Side-chain changes in a minibinder against a TrkA C-terminal domain

The target is a TrkA C-terminal domain-containing protein from Duncaniella, and the sequence used here may be a single domain of it. Its site combines a hydrophobic helical patch with a neighbouring group of strands.

Target sequence: LNKNLLASSRIFQMLLDSDTSTSKCLALADAEVAEIVAREGSKITRGPVKDLKLSRDMTIAGLIRDGKGYLVSGNTVIEPGDSVVVFTLNGVIHKVEKLFK

Starting binder, 80 residues: PSIVERFDAAIREIERRNGVEFYPENVSYIRDLFARYDSPMAQRIMENLRLAAGSPKHAIAILHIASQQLGALAEEDDNN

Computed backbone of the complex, before any changes:
């Protein structure tokens, strides 16, 4: 697999190590789950997710488009207007948000 | 209820509470993973999914975790 799995794997290991909810594990790991709307012309829309060379401290989990939820793969192309669900670690959410502008 | 019945209920609740609709093929893969790998790991993921039903971003995040973690098991088993 690839480096994008590292973020979800770290959150998963914390869930295994504790009897607690995902939102509490996210707070303890300095991790964030965010829903970010993709802008026309943004870097995130420029091609398949696998080709965007995204940071190892983030992963794209899914998106909502026209009231419908999608799970995302490396072959998914994000479109303007998509509400994109991302994981981030190490407080990088502000850097990640720039990809959607 | 079986883990699959819990999955179906959790998906329905996510859709109901948040006004979203998942495509069947998007969730059927994960549903089949839960059916195949009903383990303590899968049970913990399912409980977190149930608890996250009121938050579409957390629910989608947990579905992603399930697809990656349980999907890795299926890929390994299918290639052996």
């Amino acid at each position: 697999l690839n480096k994008n799995l590292l973020a979800s794997s770290r959150i998963f290991q914390m869930l295994l190590d504790s009897d607690t909810s995902t939102s509490k594990c996210l707070a303890l790991a300095d991790a964030e789950v965010a829903e970010i709307v993709a802008r026309e012309g943004s870097k995130i829309t420029r091609g398949p997710v696998k080709d965007l060379k995204l940071s190892r401290d983030m992963t794209i989990a899914g998106l909502i488009r026209d009231g419908k939820g999608y799970l995302v793969s490396g072959n998914t192309v994000i479109e303007p207007g998509d509400s994109v669900v991302v994981f981030t670690l190490n407080g990088v959410i502000h850097k990640v948000e720039k990809l959607f502008k | 209820p079986s883990i699959v019945e819990r999955f179906d209920a959790a998906i329905r609740e996510i859709e109901r509470r948040n006004g979203v609709e998942f495509y069947p093929e998007n969730v059927s893969y994960i549903r089949d993973l839960f059916a195949r790998y009903d383990s303590p790991m899968a049970q913990r993921i399912m409980e977190n999914l149930r608890l996250a039903a009121g938050s579409p971003k957390h629910a989608i995040a947990i579905l992603h975790i399930a697809s990656q973690q349980l999907g890795a098991l299926a890929e390994e088993d299918d290639n052996n």

The target's Phe12, Leu15 and Leu16 form the helical patch, which meets binder helix 3. Its Val33, Ala61, Ile64, Val85 and Phe87 lie under binder helix 4, while a binder loop runs along its Gly67 to Tyr70. All structures and binding outcomes here are computed, and none has been tested by experiment. Each candidate is compared with the parent sequence, the best design so far. Changes are always to binder residues.

The first candidate has valine in place of Arg44, a helix 3 residue that rests on the target's Leu16. The modelled interaction gets weaker. Valine still touches Leu16, and binder His64 picks up target Thr59, but binder Val20 leaves target Ile64. A short, branched side chain may lack the reach this position needs, and valine is also a poor helix former.

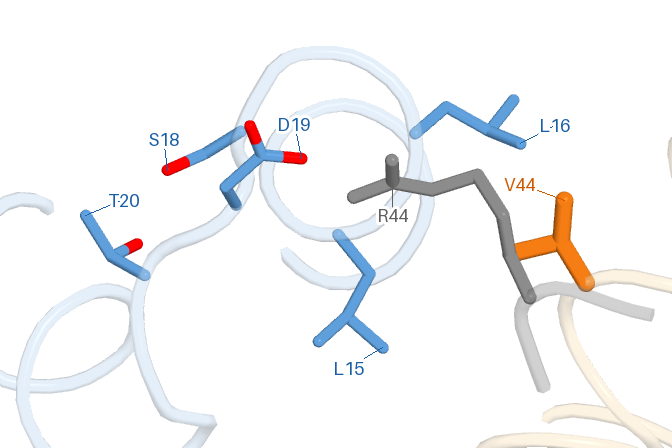
Valine in place of Arg44 near target Leu15, Leu16 and Ser18, with the old side chain gray, the new one orange and target residues blue. Dashes in these pictures mark polar contacts in a single prediction; the description keeps to bonds found in a majority of the models.

The next candidate has two changes in helix 3: glycine in place of Ala42, which has no steady target contact, and glutamate in place of Asn48, which lies against the target's Leu15. It is predicted to bind more tightly and becomes the parent sequence. Neither new residue holds a steady contact in this model, and binder Val20 loses target Ile64. The contacts do not explain the gain, and neither change can be credited alone.

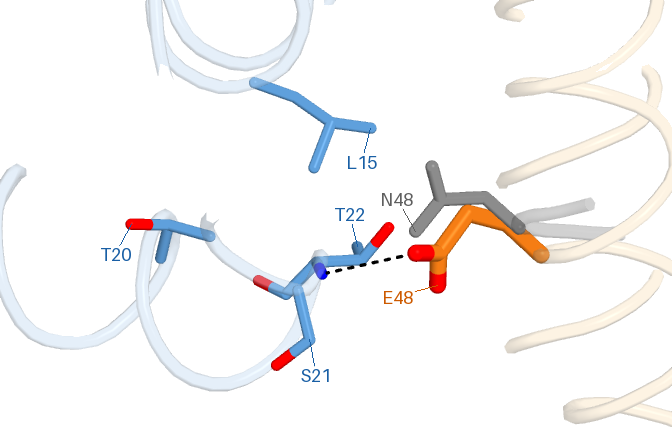
Glutamate in place of Asn48, with target Leu15, Thr20, Ser21 and Thr22.

Aspartate goes in place of His58, in helix 4, which in this parent sequence touches the target's Val33. The candidate is expected to be a much weaker binder. Asp58 makes no lasting contact. Probably a short, charged side chain cannot cover a hydrophobic valine as the histidine ring does.

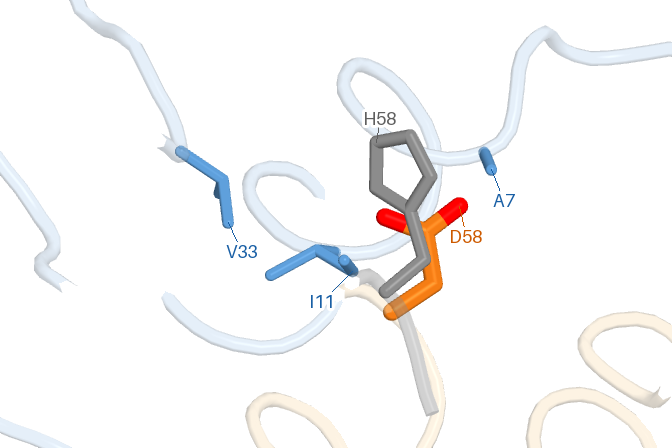
Aspartate in place of His58, with target Ala7, Ile11 and Val33.

Next comes tryptophan in place of Ile60, the helix 4 residue seated on the target's Ala61, Gly62, Ile64 and Val85. The change is expected to reduce affinity greatly. Tryptophan keeps those partners, reaches Gly69 and hydrogen bonds to the backbone of Tyr70. Binder Val20, Ile62 and Gln69 also gain contacts. A longer contact list need not mean a better fit: the large ring may be too bulky for a spot that suits isoleucine.

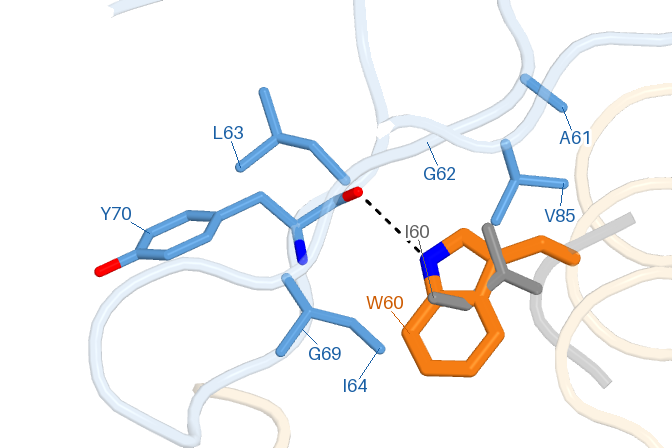
Tryptophan in place of Ile60, with target residues including Ala61, Gly62, Ile64, Tyr70 and Val85.

Another candidate has tyrosine in place of the same Ile60, along with arginine in place of Gln69, which sits against the target's Phe12. It is predicted to bind far more weakly. No reliable bound arrangement emerges, so there are no new contacts to read. The result agrees with position 60 tolerating aromatic rings poorly, although Arg69 may contribute.

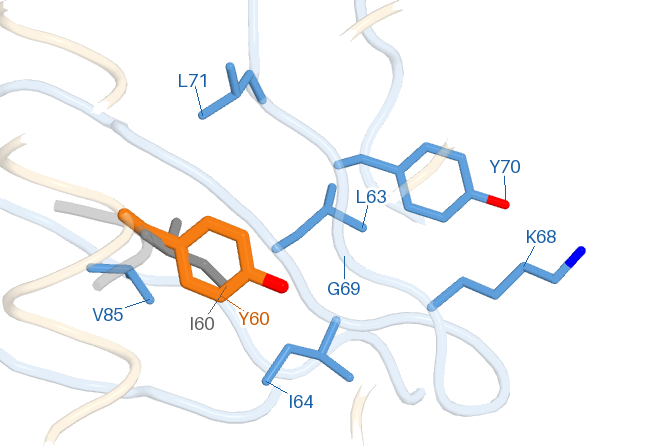
Tyrosine in place of Ile60, with target residues including Ile64, Gly69, Tyr70 and Val85.

Tyrosine in place of Phe22, a loop residue lying on the target's Gly69, is paired with arginine in place of Glu76, a helix 4 residue with no regular partner on the target. The modelled interaction gets weaker. Tyr22 stays on Gly69 and Arg76 remains free. Elsewhere, binder Glu48 forms a salt bridge with target Arg10, and binder Ala61 and Ile65 reach target Ile11 and Met14. These additions leave the decline unexplained.

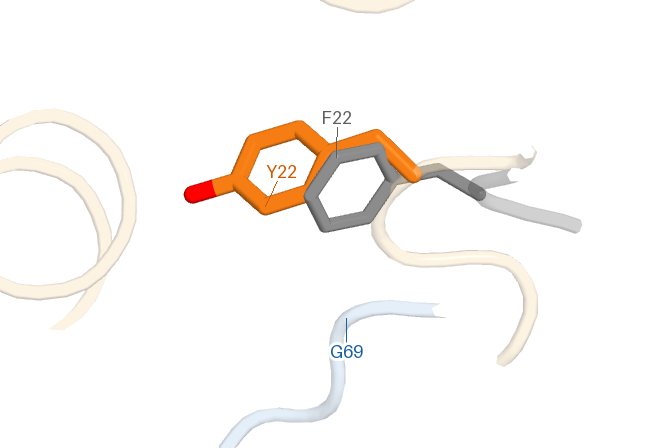
Tyrosine in place of Phe22, with target Gly69.

The following candidate carries aspartate in place of Tyr23. This loop residue touches the target's Lys68 and Tyr70 in the starting design but has no steady contact in the current parent sequence. The change is expected to enhance affinity and is carried forward. Asp23 lies against Tyr70, and its backbone hydrogen bonds to that of target Gly69. The small side chain may help the loop settle along the strand edge. Its charge could also suit nearby Lys68, though no salt bridge appears.

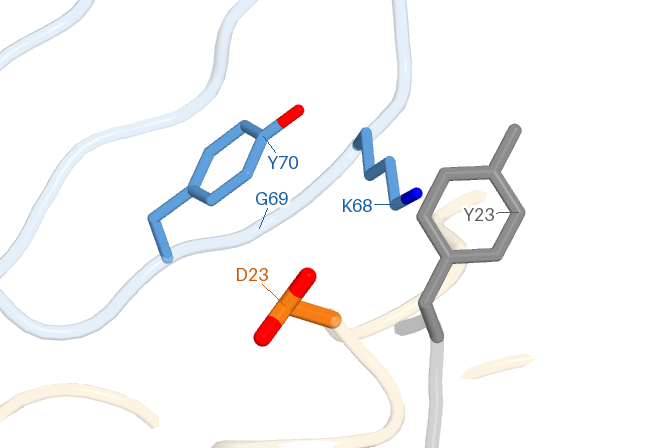
Aspartate in place of Tyr23, with target Lys68, Gly69 and Tyr70.

Tyrosine in place of Asn26 comes with proline in place of Glu48. In the new parent sequence, Asn26 of helix 2 touches the target's Leu71 and hydrogen bonds to its backbone, while Glu48 hydrogen bonds to target Thr22. A much weaker binder is expected. Tyr26 spreads over Gly69, Tyr70 and Leu71, and Pro48 meets Phe12, Leu15 and Leu16, but both hydrogen bonds are gone. Binder Val20, Lys57 and Ala61 lose contacts too. The missing bonds and proline's tendency to disrupt a helix are both plausible causes.

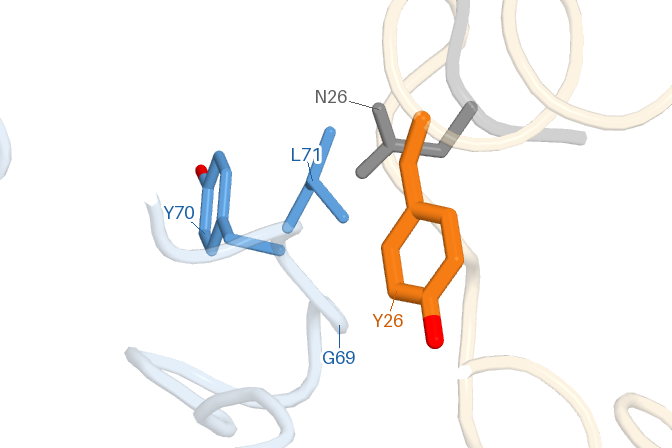
Tyrosine in place of Asn26, with target Gly69, Tyr70 and Leu71.

The next pair is isoleucine in place of Glu48 and lysine in place of Ile62, in helix 4. Glu48 hydrogen bonds to the target's Thr22, which Ile62 only grazes. Binding is predicted to be far weaker, and the model cannot place the binder with confidence. Isoleucine cannot make the side-chain bond, and lysine puts a charge at a formerly hydrophobic position, so either might be responsible.

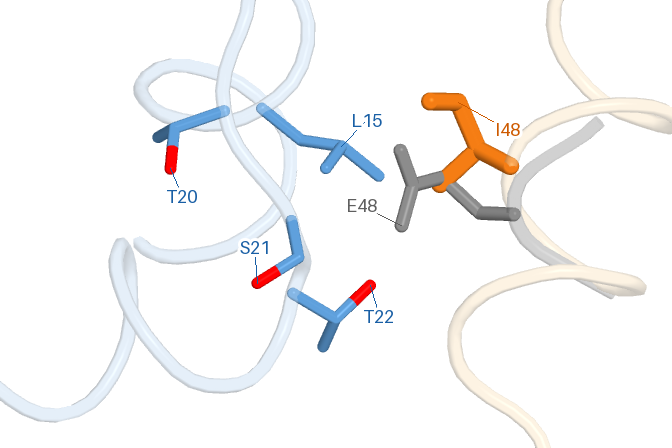
Isoleucine in place of Glu48, laid onto the parent sequence's pose, with target Leu15, Thr20, Ser21 and Thr22.

Asparagine goes in place of Ile30, which packs from helix 2 against the target's Leu71, and glutamate in place of Ala72, a helix 4 residue without steady target contact. The modelled interaction gets much weaker. Asn30 hardly reaches Leu71, Glu72 finds no partner, and binder Val20 slips off target Lys68. Losing hydrophobic cover on Leu71 is a likely reason, though the two changes are not tested separately.

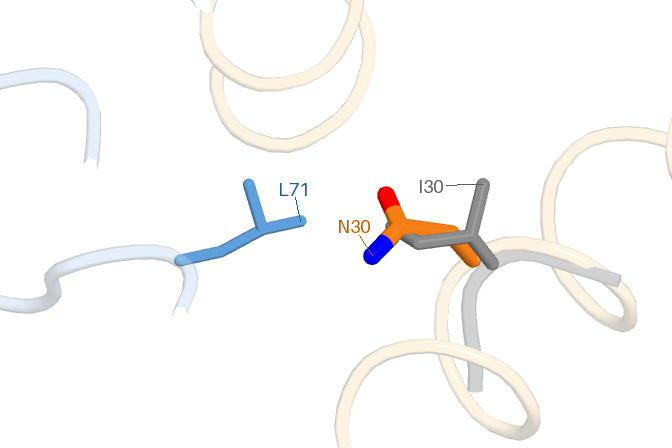
Asparagine in place of Ile30, with target Leu71.

Leucine in place of Met41 is combined with histidine in place of Ile62. Met41, in helix 3, rests on the target's Phe12, while Ile62 just brushes Thr22. Together they are expected to reduce affinity sharply. Leu41 leaves Phe12 and only skims Leu16, and His62 settles against Thr22. Binder His64 trades its contact with target Thr59 for a hydrogen bond to Ser8. Methionine's flexible chain may fit the aromatic ring better, or Ile62 may support the binder's own fold.

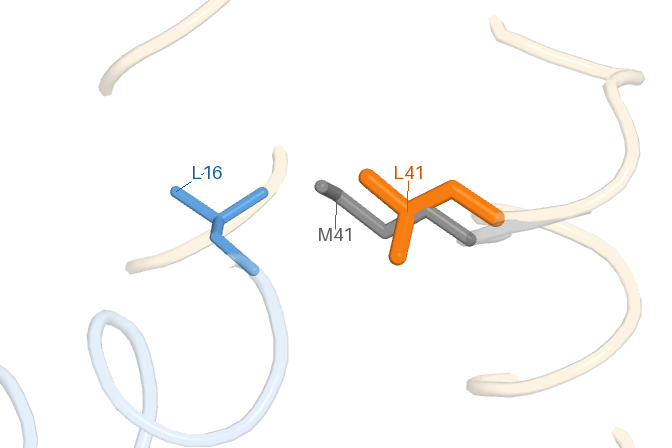
Leucine in place of Met41, the old binder laid onto the new pose, with target Leu16.

Now leucine stands in place of Arg44, and phenylalanine in place of Gln69. In this parent sequence, Arg44 touches the target's Leu15 and hydrogen bonds to the backbone of Leu15, Ser18 and Thr20, while Gln69 contacts Phe12. This candidate is predicted to bind much more weakly. The binder shifts on the target, Leu44 has no stable partner, and Phe69 lies on Leu15 instead of Phe12. Leucine may be too short, or the new ring may push the helices out of position.

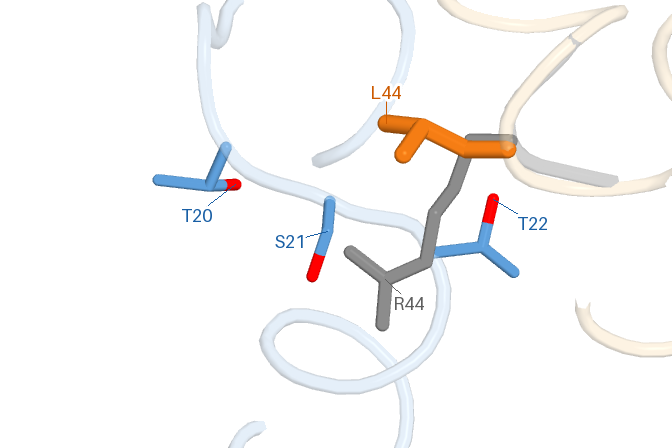
Leucine in place of Arg44, the old binder laid onto the new pose, with target Thr20, Ser21 and Thr22.

Methionine in place of that same Arg44 accompanies glutamine in place of Glu21, a loop residue whose backbone pairs with the target's Gly67 and Gly69. Predicted affinity is about unchanged, and the parent sequence stays. Gln21 preserves the pairing, as main-chain bonds often allow. Met44 gives up arginine's hydrogen bonds and rests on Leu16. Set beside valine and leucine, this suggests that a long, flexible chain matters more at position 44 than charge does.

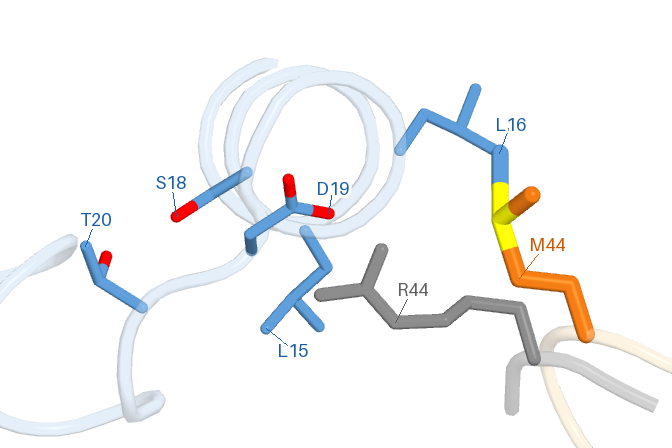
Methionine in place of Arg44, with target residues including Leu15, Leu16, Ser18 and Thr20.

Another candidate has isoleucine in place of both Asp23 and Glu75. Asp23 touches the target's Tyr70 and shares a backbone bond with Gly69, while Glu75, in helix 4, makes no consistent contact. The modelled interaction gets far weaker. Ile23 retains both interactions and adds Lys68, Ile75 stays unengaged, and binder Lys57 loses target Glu35. The backbone bond alone therefore seems insufficient. Aspartate may favor the loop's shape, or the loss of two acidic groups may matter.

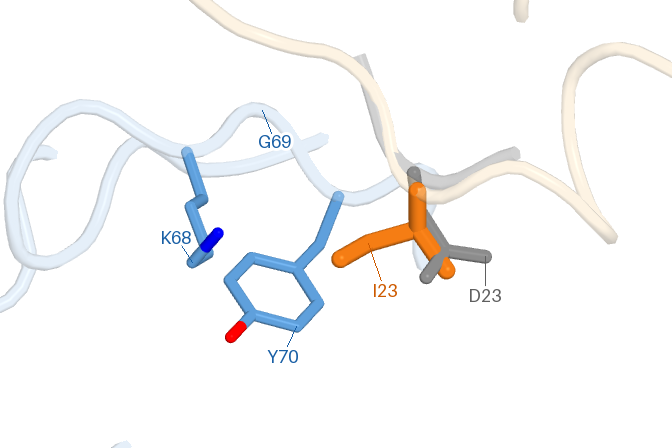
Isoleucine in place of Asp23, with target Lys68, Gly69 and Tyr70.

Helix 4 next receives arginine in place of His64, which covers the target's Thr59, Ala61 and Phe87, and alanine in place of Gln69, which touches Phe12. The candidate is expected to be a weaker binder. Arg64 keeps Ala61 and hydrogen bonds to the backbone of Val72, but leaves Thr59 and Phe87. Ala69 loses Phe12, while binder Ile65 gains target Leu15. Reduced packing on the two target phenylalanines probably outweighs the additions.

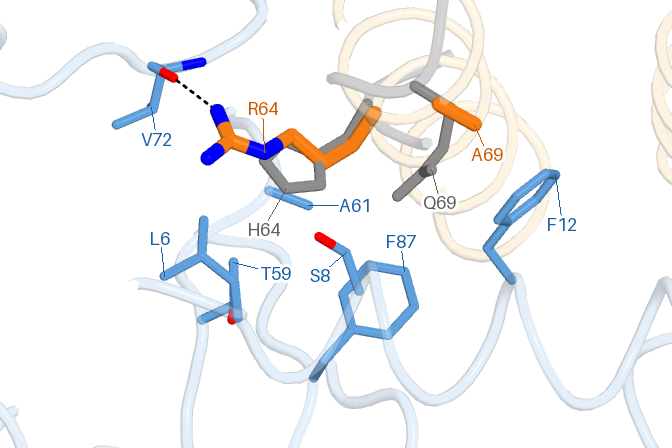
Arginine in place of His64 and alanine in place of Gln69, with target residues including Phe12, Thr59, Ala61, Val72 and Phe87.

Also in helix 4, lysine goes in place of Ala61, which sits on the target's Val33 and Phe87, and methionine in place of Ser67, which scarcely touches Leu71. The pair is expected to reduce affinity greatly. Lys61 keeps alanine's partners and Met67 packs against Leu71, but the binder moves and its His58 loses target Val33. The larger side chains may wedge the helix out of its close fit.

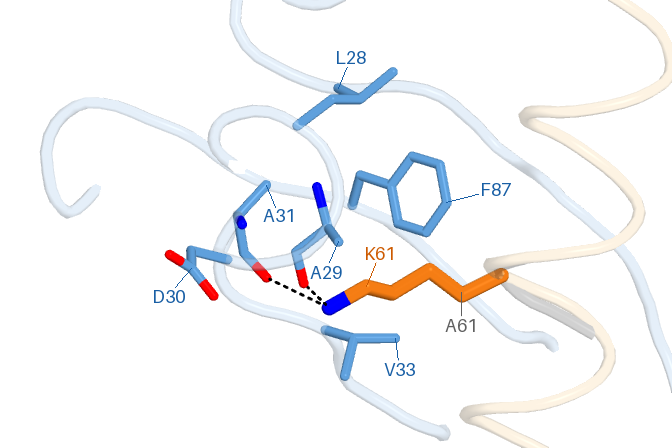
Lysine in place of Ala61, the old binder laid onto the new pose, with target residues including Val33 and Phe87.

Methionine in place of Lys57 is tried with phenylalanine in place of His64. Lys57, in helix 4, stretches across the target's Val33, Ala34, Glu35 and Val85, and His64 covers Thr59, Ala61 and Phe87. The modelled interaction stays about as strong, so the parent sequence is retained. Phe64 keeps all of histidine's partners, suggesting that a flat ring suits this spot. Met57 holds only Glu35 and Val85. Binder Pro56 gains target Ile64, while binder Val20 and His58 lose their contacts, so gains and losses may cancel.

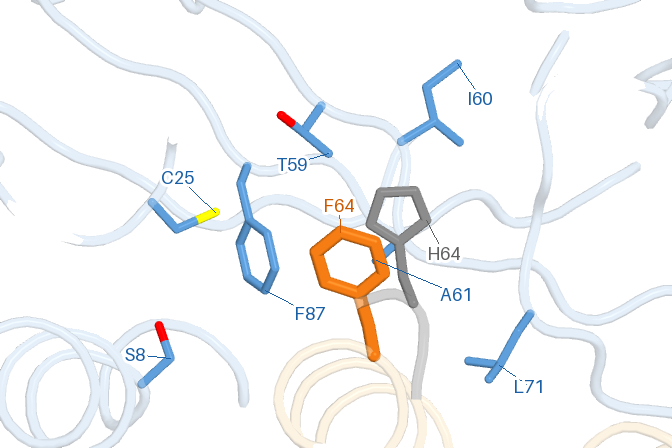
Phenylalanine in place of His64, with target residues including Thr59, Ala61 and Phe87.

The best design overall has aspartate in place of Tyr23, glycine in place of Ala42 and glutamate in place of Asn48. It is predicted to bind far more tightly than the starting design, with a confidently modelled interface.

Final sequence: PSIVERFDAAIREIERRNGVEFDPENVSYIRDLFARYDSPMGQRIMEELRLAAGSPKHAIAILHIASQQLGALAEEDDNN

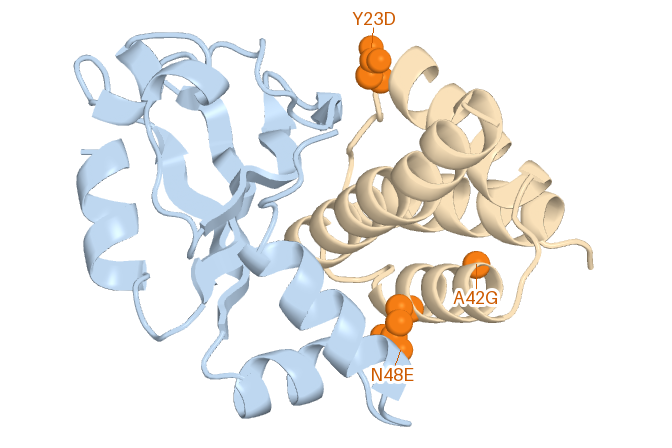
The whole final complex, with the target pale blue, the binder pale orange and side chains that differ from the start as orange spheres.

Against this target, the predictions favor a helix 4 that fits closely over the strands. Single changes support Ile60 on the target's Ala61, Gly62, Ile64 and Val85, and His58 on its Val33. Paired changes, which are less conclusive, point to a small residue at binder position 61, a ring at 64 against target Phe87, and a hydrophobic side chain at 30 against target Leu71.

On the helical patch, the favored design surrounds target Phe12 with binder Met41, Ile45, Ile65 and Gln69. Position 44 appears to need a long, flexible side chain, and Glu48 supplies a hydrogen bond to target Thr22. Along the strand edge, the predictions favor backbone pairing from binder positions 21 and 23, aspartate at 23, and Asn26 bonded to the backbone of target Leu71.

They disfavor aromatic bulk at 60, aspartate at 58 and valine at 44 and, less certainly, large residues at 61 and proline or isoleucine at 48. Extra contacts alone are a poor guide, since several candidates that add them are predicted to bind more weakly.